The target is a bacterial DUF1064 domain-containing protein.

Target sequence: MRKRQKGTSKYGNKKTGGYDSRKEAKRAGELKMMMRAGLISNLREQVKYELIPAQYDMVGGKKKCIERSCSYIADFVYTDKYGNTIVEDTKGFRTEAYRIKKKLMLHIHGIKIREI

Starting nanobody, numbered sequentially along the chain: QGQLVESGGGLVQPGGSLRLSCADAGDPYALNYAAWYRQAPGKERELVAKIDGARITNYADFVKGRFTISRDNAKSTLYLQMNSLKPEDTAMYYCAKLVGVIGDTWPAYWGQGTRVTVSA

Here is the predicted structure of the unmutated complex.
């Protein structure tokens, strides 16, 4: 799980990128150079794929959210030179929640995550 | 297993417009990663446009902004809005469910197609 507490990192480049880890920042630099060189295109960061939509019920005559949506947030998404959409995850440690989301990404969206 | 059904094809004059639709009755996720392909007589089937679950789209170079792929999740329907049609757009148009694995993307299955003819 990545956190928005980049300011607590000993090696943070908070002002240069806002990336959650050194590995993610390194990969971002590599992908940006590859895009400048024309090897990939349409690079996007922090792309949200909805897995389970928010769930609602009627409480006291009003619509109330009873379960928030479940989503996978991809570190990077880009198009390779063959036209394939590549979804990358750069986590050094992968939780059981991530493993479930990986299964759902393939089942719901037909995309297998590339793990860096 | 689902089955994709395309509709909305027809005869149209150059400069005209058509809106293609595609639905799948058997697989609620079929169109979450999906594409339009086309095949003109004597040519290979080619990608026209694709869209994924985050609504990230890609278009073939020949589209040049004339076509728009979209999806209505509530209706489980994929669309291709085709504007400024040219005779070279004449083809059979196919909807496809996509699967993307590392370094490869392919159509898992196709519909039977809908014909588009652009002529005076």
């Amino acid at each position: 799980m990545r956190k928005r507490q980049k300011g607590t990192s000993k090696y943070g480049n908070k002002k240069t990128g806002g990336y959650d880890s050194r590995k993610e920042a390194k990969r971002a630099g590599e992908l940006k150079m590859m895009m400048r060189a024309g090897l990939i295109s349409n690079l996007r960061e922090q792309v949200k794929y909805e897995l389970i939509p928010a769930q609602y019920d009627m409480v006291g005559g009003k619509k109330k959210c009873i379960e928030r949506s479940c989503s996978y947030i991809a570190d990077f998404v880009y198009t390779d030179k063959y036209g394939n959409t590549i979804v990358e995850d750069t986590k050094g440690f992968r939780t059981e929640a991530y493993r479930i989301k990986k299964k759902l990404m393939l089942h719901i969206h037909g995309i297998k995550i590339r793990e860096i | 297993q689902g089955q994709l059904v395309e509709s909305g094809g027809g005869l149209v004059q150059p400069g005209g417009s058509l809106r293609l639709s595609c639905a799948d009755a058997g697989d609620p996720y079929a169109l979450n990663y999906a594409a339009w392909y086309r095949q003109a007589p004597g040519k290979e089937r080619e990608l026209v446009a694709k869209i994924d679950g985050a609504r990230i789209t890609n278009y073939a170079d020949f589209v040049k902004g004339r076509f728009t792929i979209s999806r209505d999740n509530a209706k489980s329907t994929l669309y291709l809005q085709m504007n400024s049609l040219k005779p070279e757009d004449t083809a059979m148009y196919y909807c496809a469910k996509l699967v993307g694995v590392i370094g490869d993307t392919w159509p898992a299955y196709w519909g039977q197609g809908t014909r588009v003819t652009v002529s005076a």

All structures and outcomes described here are computed predictions that have not been checked by experiment.

D52I on the target: a predicted impairment. In the starting design, Asp52 in the binder's CDR2 loop lies against the target's Tyr49 and forms a hydrogen bond with it. Isoleucine offers a hydrophobic surface to the tyrosine ring, but its side chain cannot hydrogen-bond. The variant cannot be placed reliably on the target, and the starting design remains the running best.

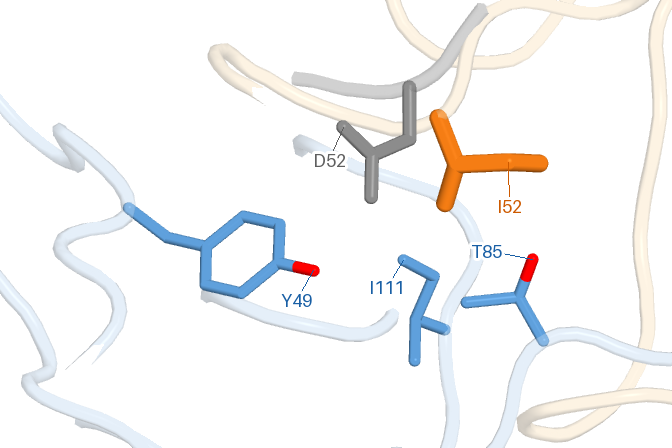
D52I laid onto the earlier design's pose, with the old side chain in gray, the new one in orange, and target residues Tyr49, Thr85 and Ile111 in blue. These views use one predicted model apiece and draw its polar contacts as dashes; the text follows the consensus of the predictions, so the two can differ.

With D52P, the binder is predicted to bind the target less tightly. Proline also gives up the hydrogen bond to the target's Tyr49, and it restricts the loop's backbone. Either effect could matter, but no dependable binding geometry emerges to help distinguish them.

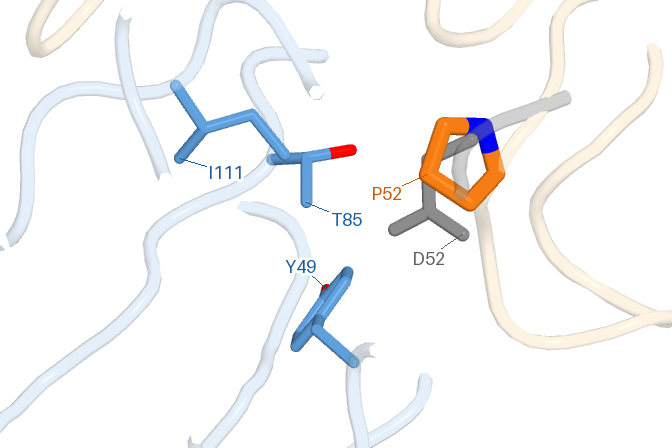
D52P overlaid on the earlier pose, beside target residues Tyr49, Thr85 and Ile111.

N32H/A54L: a worse binder, as modelled. In the running best, Asn32 in CDR1 hydrogen-bonds to the backbone of the target's Ile108, while Ala54 in CDR2 rests against the target's Tyr49. Both replacements are bulkier and may crowd these contacts. The variant's position is uncertain, however, and neither change can be blamed alone.

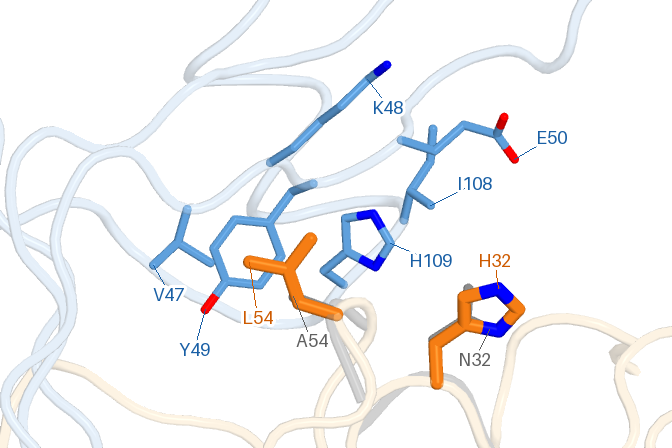
N32H/A54L on the earlier pose, with target residues including Val47, Tyr49, Ile108 and His109.

D52A on the target: an expected impairment. Alanine removes the carboxylate that bonds to the target's Tyr49 without adding bulk or proline's rigidity, yet the binder again finds no clear placement. Since such different replacements all fare worse, the likeliest explanation is the loss of aspartate's own interaction.

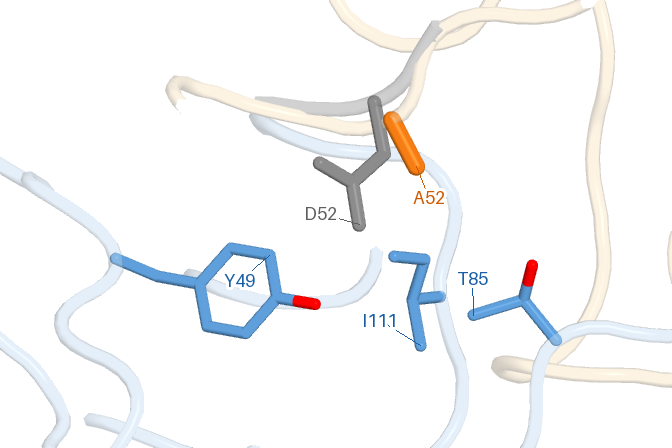
D52A superimposed on the earlier pose, near target residues Tyr49, Thr85 and Ile111.

With Y33F, the binder is predicted to bind the target far more tightly. Tyr33 in CDR1 hydrogen-bonds to the target's Thr85 and leans on its Ile111. Phenylalanine, lacking only the hydroxyl, sits against both, and the binder's Thr105 gains a hydrogen bond to the Thr85 backbone. A polar group must shed water to enter an interface, and this hydroxyl's bond may not repay that cost. Y33F is carried forward into the running best.

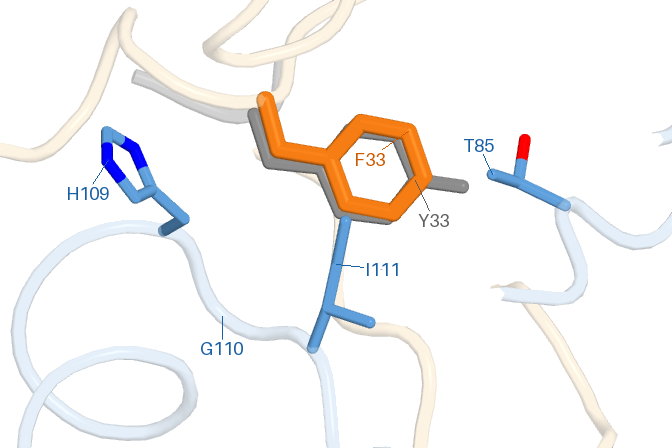
Y33F among target residues Thr85, His109, Gly110 and Ile111.

F33N/G100V: a far worse binder in the prediction. Asn33 trades the ring's contacts with the target's Thr85 and Ile111 for a hydrogen bond to the backbone of its His109. In CDR3, Val100 keeps glycine's backbone bonds to the target's Gly110 and Lys112 and adds contact with Ile111. Meanwhile, the binder's Lys50 and Thr105 lose their hydrogen bonds to Thr85, so a weaker hold on that residue may explain the decline.

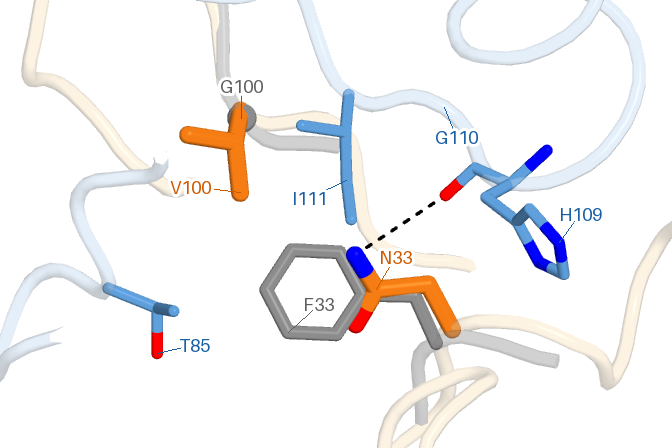
F33N/G100V with target residues Thr85, His109, Gly110 and Ile111.

Y29G/D52E on the target: a large predicted impairment. Tyr29 in CDR1 lies against the target's helical residues His107 and Ile108, and glycine removes that side chain entirely. Glu52 keeps aspartate's charge but is a methylene longer, which may spoil the bond to the target's Tyr49. With no trustworthy arrangement of the complex, both explanations remain open.

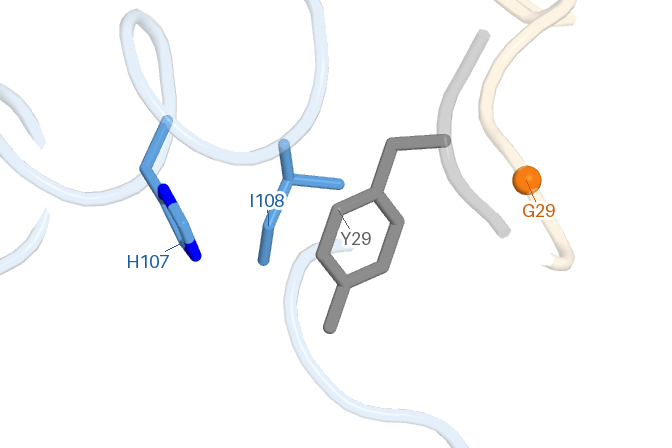
The Y29G change laid onto the earlier pose, beside target residues His107 and Ile108.

With F33H/D104N, the binder is expected to bind much less tightly. Histidine puts a more polar ring where Phe33 meets the target's Thr85 and Ile111. Asp104 in CDR3 only grazes the target's Asn84, which makes position 33 the more natural suspect. That is only an inference, since the changes come together and the variant's placement is unresolved.

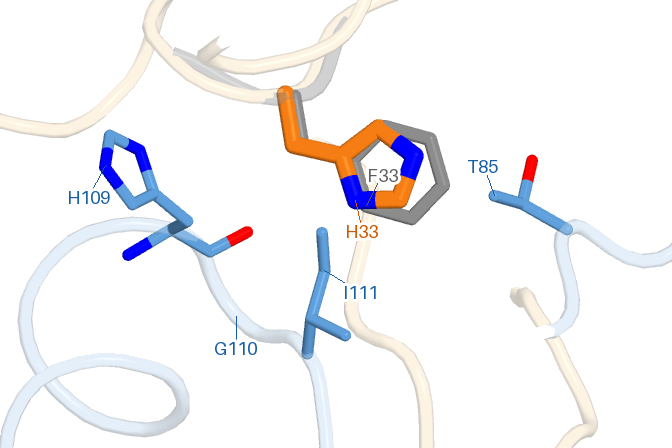
The F33H change near target residues Thr85, His109, Gly110 and Ile111.

I102Y/P107V: a better binder, by prediction. Neither Ile102 nor Pro107, both in CDR3, keeps a consistent contact with the target in the running best. Afterward, Tyr102 just brushes the target's Lys112, Val107 still has no lasting partner, and the binder's Ile56 loses contact with the target's Arg44. These contacts do not explain the gain, though replacing a proline could alter the loop's shape. Both changes join Y33F in the running best.

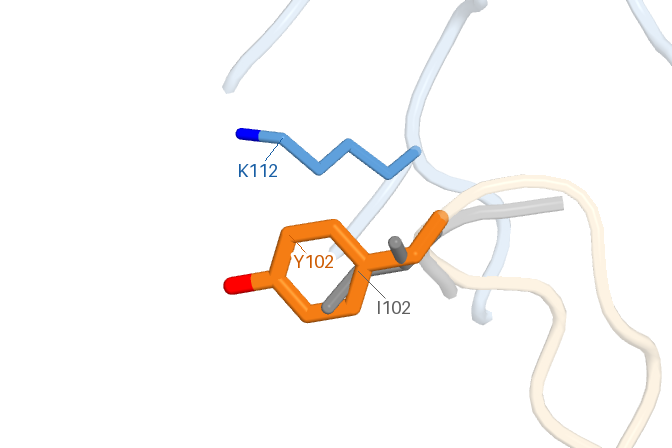
The I102Y change beside the target's Lys112.

F33N/G100N on the target: a predicted improvement. Asn33 again exchanges the ring's contacts for a hydrogen bond to the target's His109 backbone. Asn100 retains the backbone bonds to the target's Gly110 and Lys112, settles against Ile111, and hydrogen-bonds to the Thr85 backbone. Elsewhere, the binder's Asn58 bonds to Thr85, its Tyr102 pairs backbone to backbone with Lys112, and its Ile56 returns to Arg44. In exchange, its Lys50 loses a bond to Thr85, and its Gly103 and Thr105 give up some contact with the target's Asn84.

Compare this with F33N/G100V. Asparagine at position 100 can bond to the target's backbone through its side chain, which valine cannot do, and this plausibly separates the outcomes. The comparison is imperfect because I102Y/P107V is now also present. Both asparagines are carried forward.

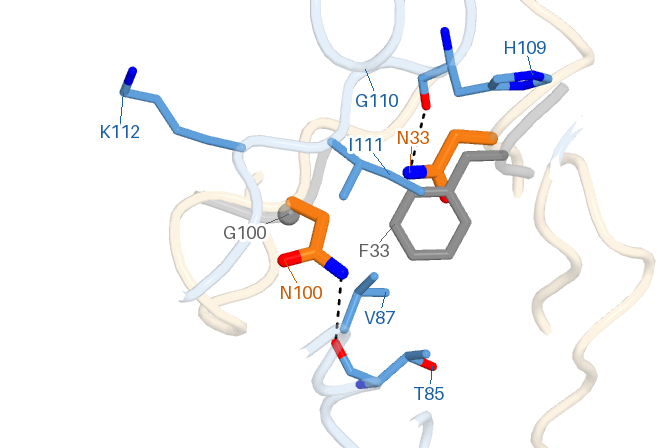
F33N/G100N with target residues Thr85, Val87, His109, Gly110, Ile111 and Lys112.

With Y29F/A54D, the binder is modelled as binding far less tightly. Phe29 keeps the ring that meets the target's His107 and Ile108 but drops the hydroxyl. Asp54 brings a negative charge beside the target's Tyr49 and near the binder's own Asp52, where repulsion or loss of hydration could be costly. The variant has no settled position, and the two effects cannot be separated.

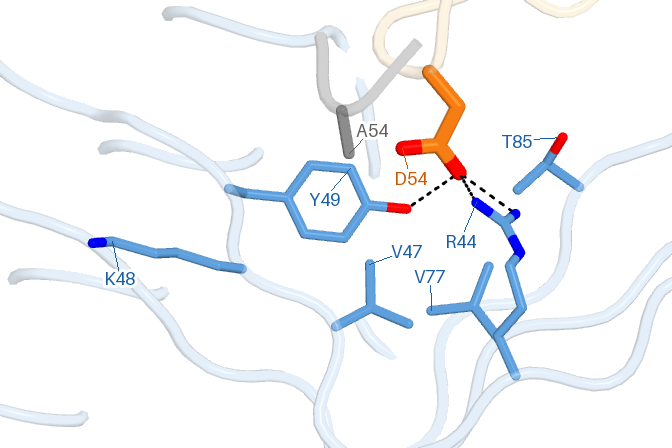
The A54D change with target residues including Arg44, Val47, Lys48 and Tyr49.

A54M/Y102W: a much worse binder, as computed. Methionine lengthens the small side chain that touches the target's Tyr49. Tryptophan enlarges Tyr102, which now lies along the target's Lys112 and uses its backbone to bond to Lys112 and Arg114. Crowding at either site is plausible, but the modelled complex is too uncertain to show it.

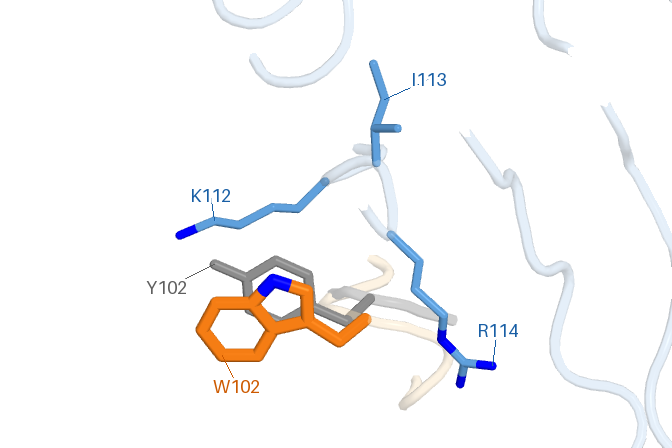
The Y102W change near target residues Lys112, Ile113 and Arg114.

Y102D on the target: a large expected impairment. An acid might seem suited to the target's Lys112 and Arg114, yet Asp102 holds on to neither. The binder's Asn100 gains side-chain contact with Lys112 but loses its bonds to the Thr85 and Lys112 backbones, and Asn58 also lets go of Thr85. A new salt bridge from the binder's Asp104 to Arg114 and a restored bond from its Lys50 to Thr85 evidently do not compensate. This single change seems to disturb the neighboring stretch of CDR3.

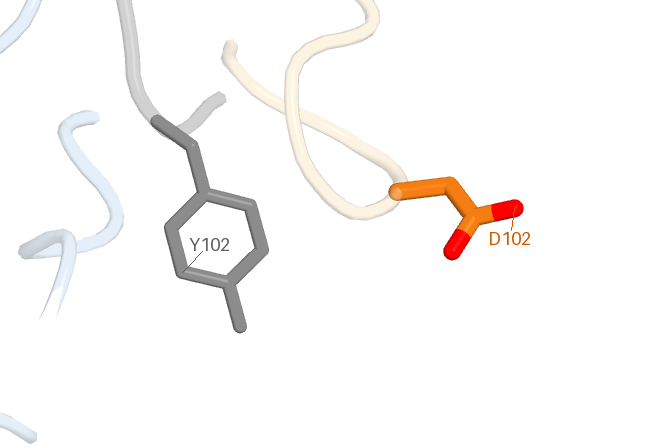
Y102D with the old binder laid onto the new pose, where no target residue is close enough to be drawn.

With Y102G/D104R, the binder is predicted to bind about as tightly as the running best. Gly102 loses tyrosine's contacts, while Arg104 rests against the target's Asn84, which aspartate only skims. The binder's Lys50 and Thr105 gain bonds to the target's Thr85 as Asn58 loses its own. Its Ile56 also leaves Arg44, and its Thr105 loses a bond to Asn84. The gains may offset the losses, so tyrosine is not indispensable in every setting. Neither change is kept.

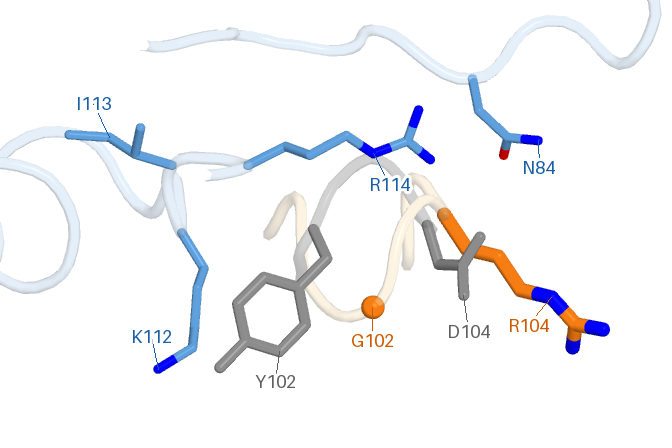
Y102G/D104R with target residues Asn84, Lys112, Ile113 and Arg114.

Y29G/A54V: a far worse binder, according to the prediction. Gly29 retains only a faint contact with the target's Ile108. Val54 reaches the target's Val47 as well as Tyr49, but the binder's Asp52 no longer lies against Tyr49, and its Asn58 loses hydrogen bonds to the target's Thr79 and Thr85. The missing ring, a displaced CDR2, or both could be responsible.

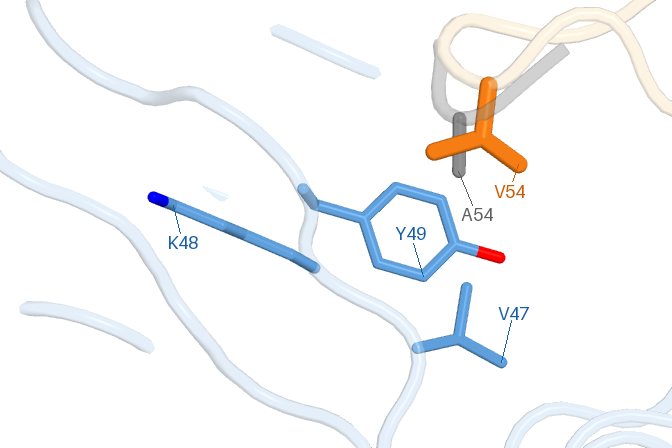
The A54V change beside target residues Val47, Lys48 and Tyr49.

Y29V/A54K on the target: a large computed impairment. Valine is probably too short to cover the target's His107 and Ile108 as tyrosine does, and lysine puts a long, charged chain where alanine meets the target's Tyr49. No reliable binding arrangement emerges, and the cost cannot be assigned to either change.

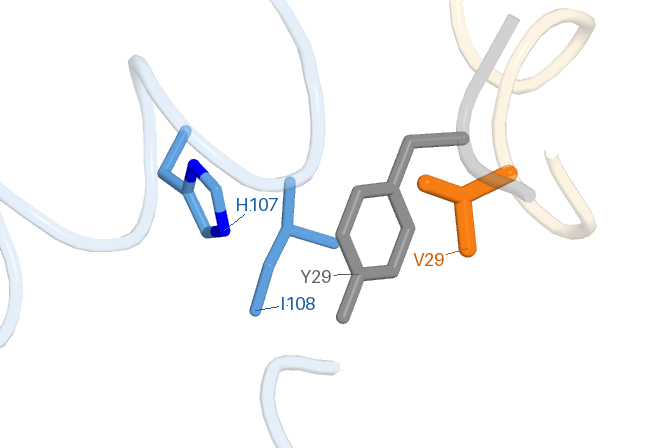
The Y29V change overlaid on the earlier pose, near target residues His107 and Ile108.

With V101Y, the binder is expected to bind about as tightly as before. Val101 in CDR3 scarcely reaches the target's Lys112, whereas tyrosine lies against both Lys112 and Leu106. The binder's Thr105 loses a hydrogen bond to the target's Asn84, which may cancel any benefit of the added surface. The running best keeps valine.

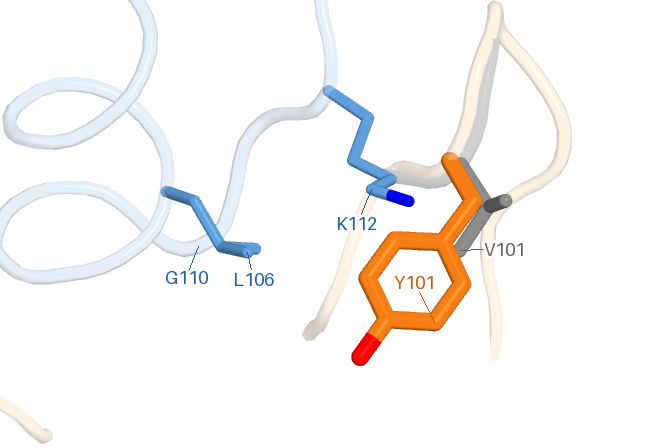
V101Y with target residues Leu106, Gly110 and Lys112.

The best design overall carries Y33N/G100N/I102Y/P107V relative to the start. It is predicted to be a far better binder, and its interface is modelled with confidence.

Final sequence: QGQLVESGGGLVQPGGSLRLSCADAGDPYALNNAAWYRQAPGKERELVAKIDGARITNYADFVKGRFTISRDNAKSTLYLQMNSLKPEDTAMYYCAKLVNVYGDTWVAYWGQGTRVTVSA

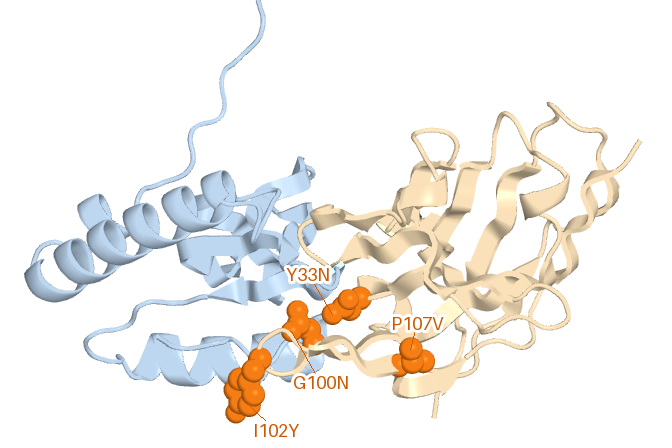
The whole final complex, with the target in pale blue, the binder in pale orange, and the side chains that differ from the start as orange spheres.

Against this target, the predictions favor a binder that combines hydrogen bonds to the target's backbone with close side-chain packing. In CDR1, they favor Tyr29 against the target's His107 and Ile108, with the small amides Asn32 and Asn33 bonding to the backbone of the same helix. Asn33 is favored only in company with Asn100; with glycine at position 100, phenylalanine at 33 does far better than tyrosine.

In CDR2, the clearest preference is for Asp52, a short hydrogen-bonding partner for the target's Tyr49. Alongside it, the favored design has a small Ala54, a hydrophobic Ile56 against the target's Arg44 and Val77, and polar Lys50 and Asn58 bonding to the target's Gly83 backbone and to its Thr79 and Thr85, respectively. In CDR3, Asn100 links the target's Thr85 to its Gly110–Lys112 stretch, Tyr102 continues along Lys112 and Arg114, and Thr105 bonds to the target's Asn84. Binder position 101 accepts either valine or tyrosine.

The predictions argue against replacing the binder's Asp52 or putting aspartate at 102. They also disfavor replacing Tyr29 or enlarging Ala54, although those changes appear only in pairs and their individual costs remain uncertain.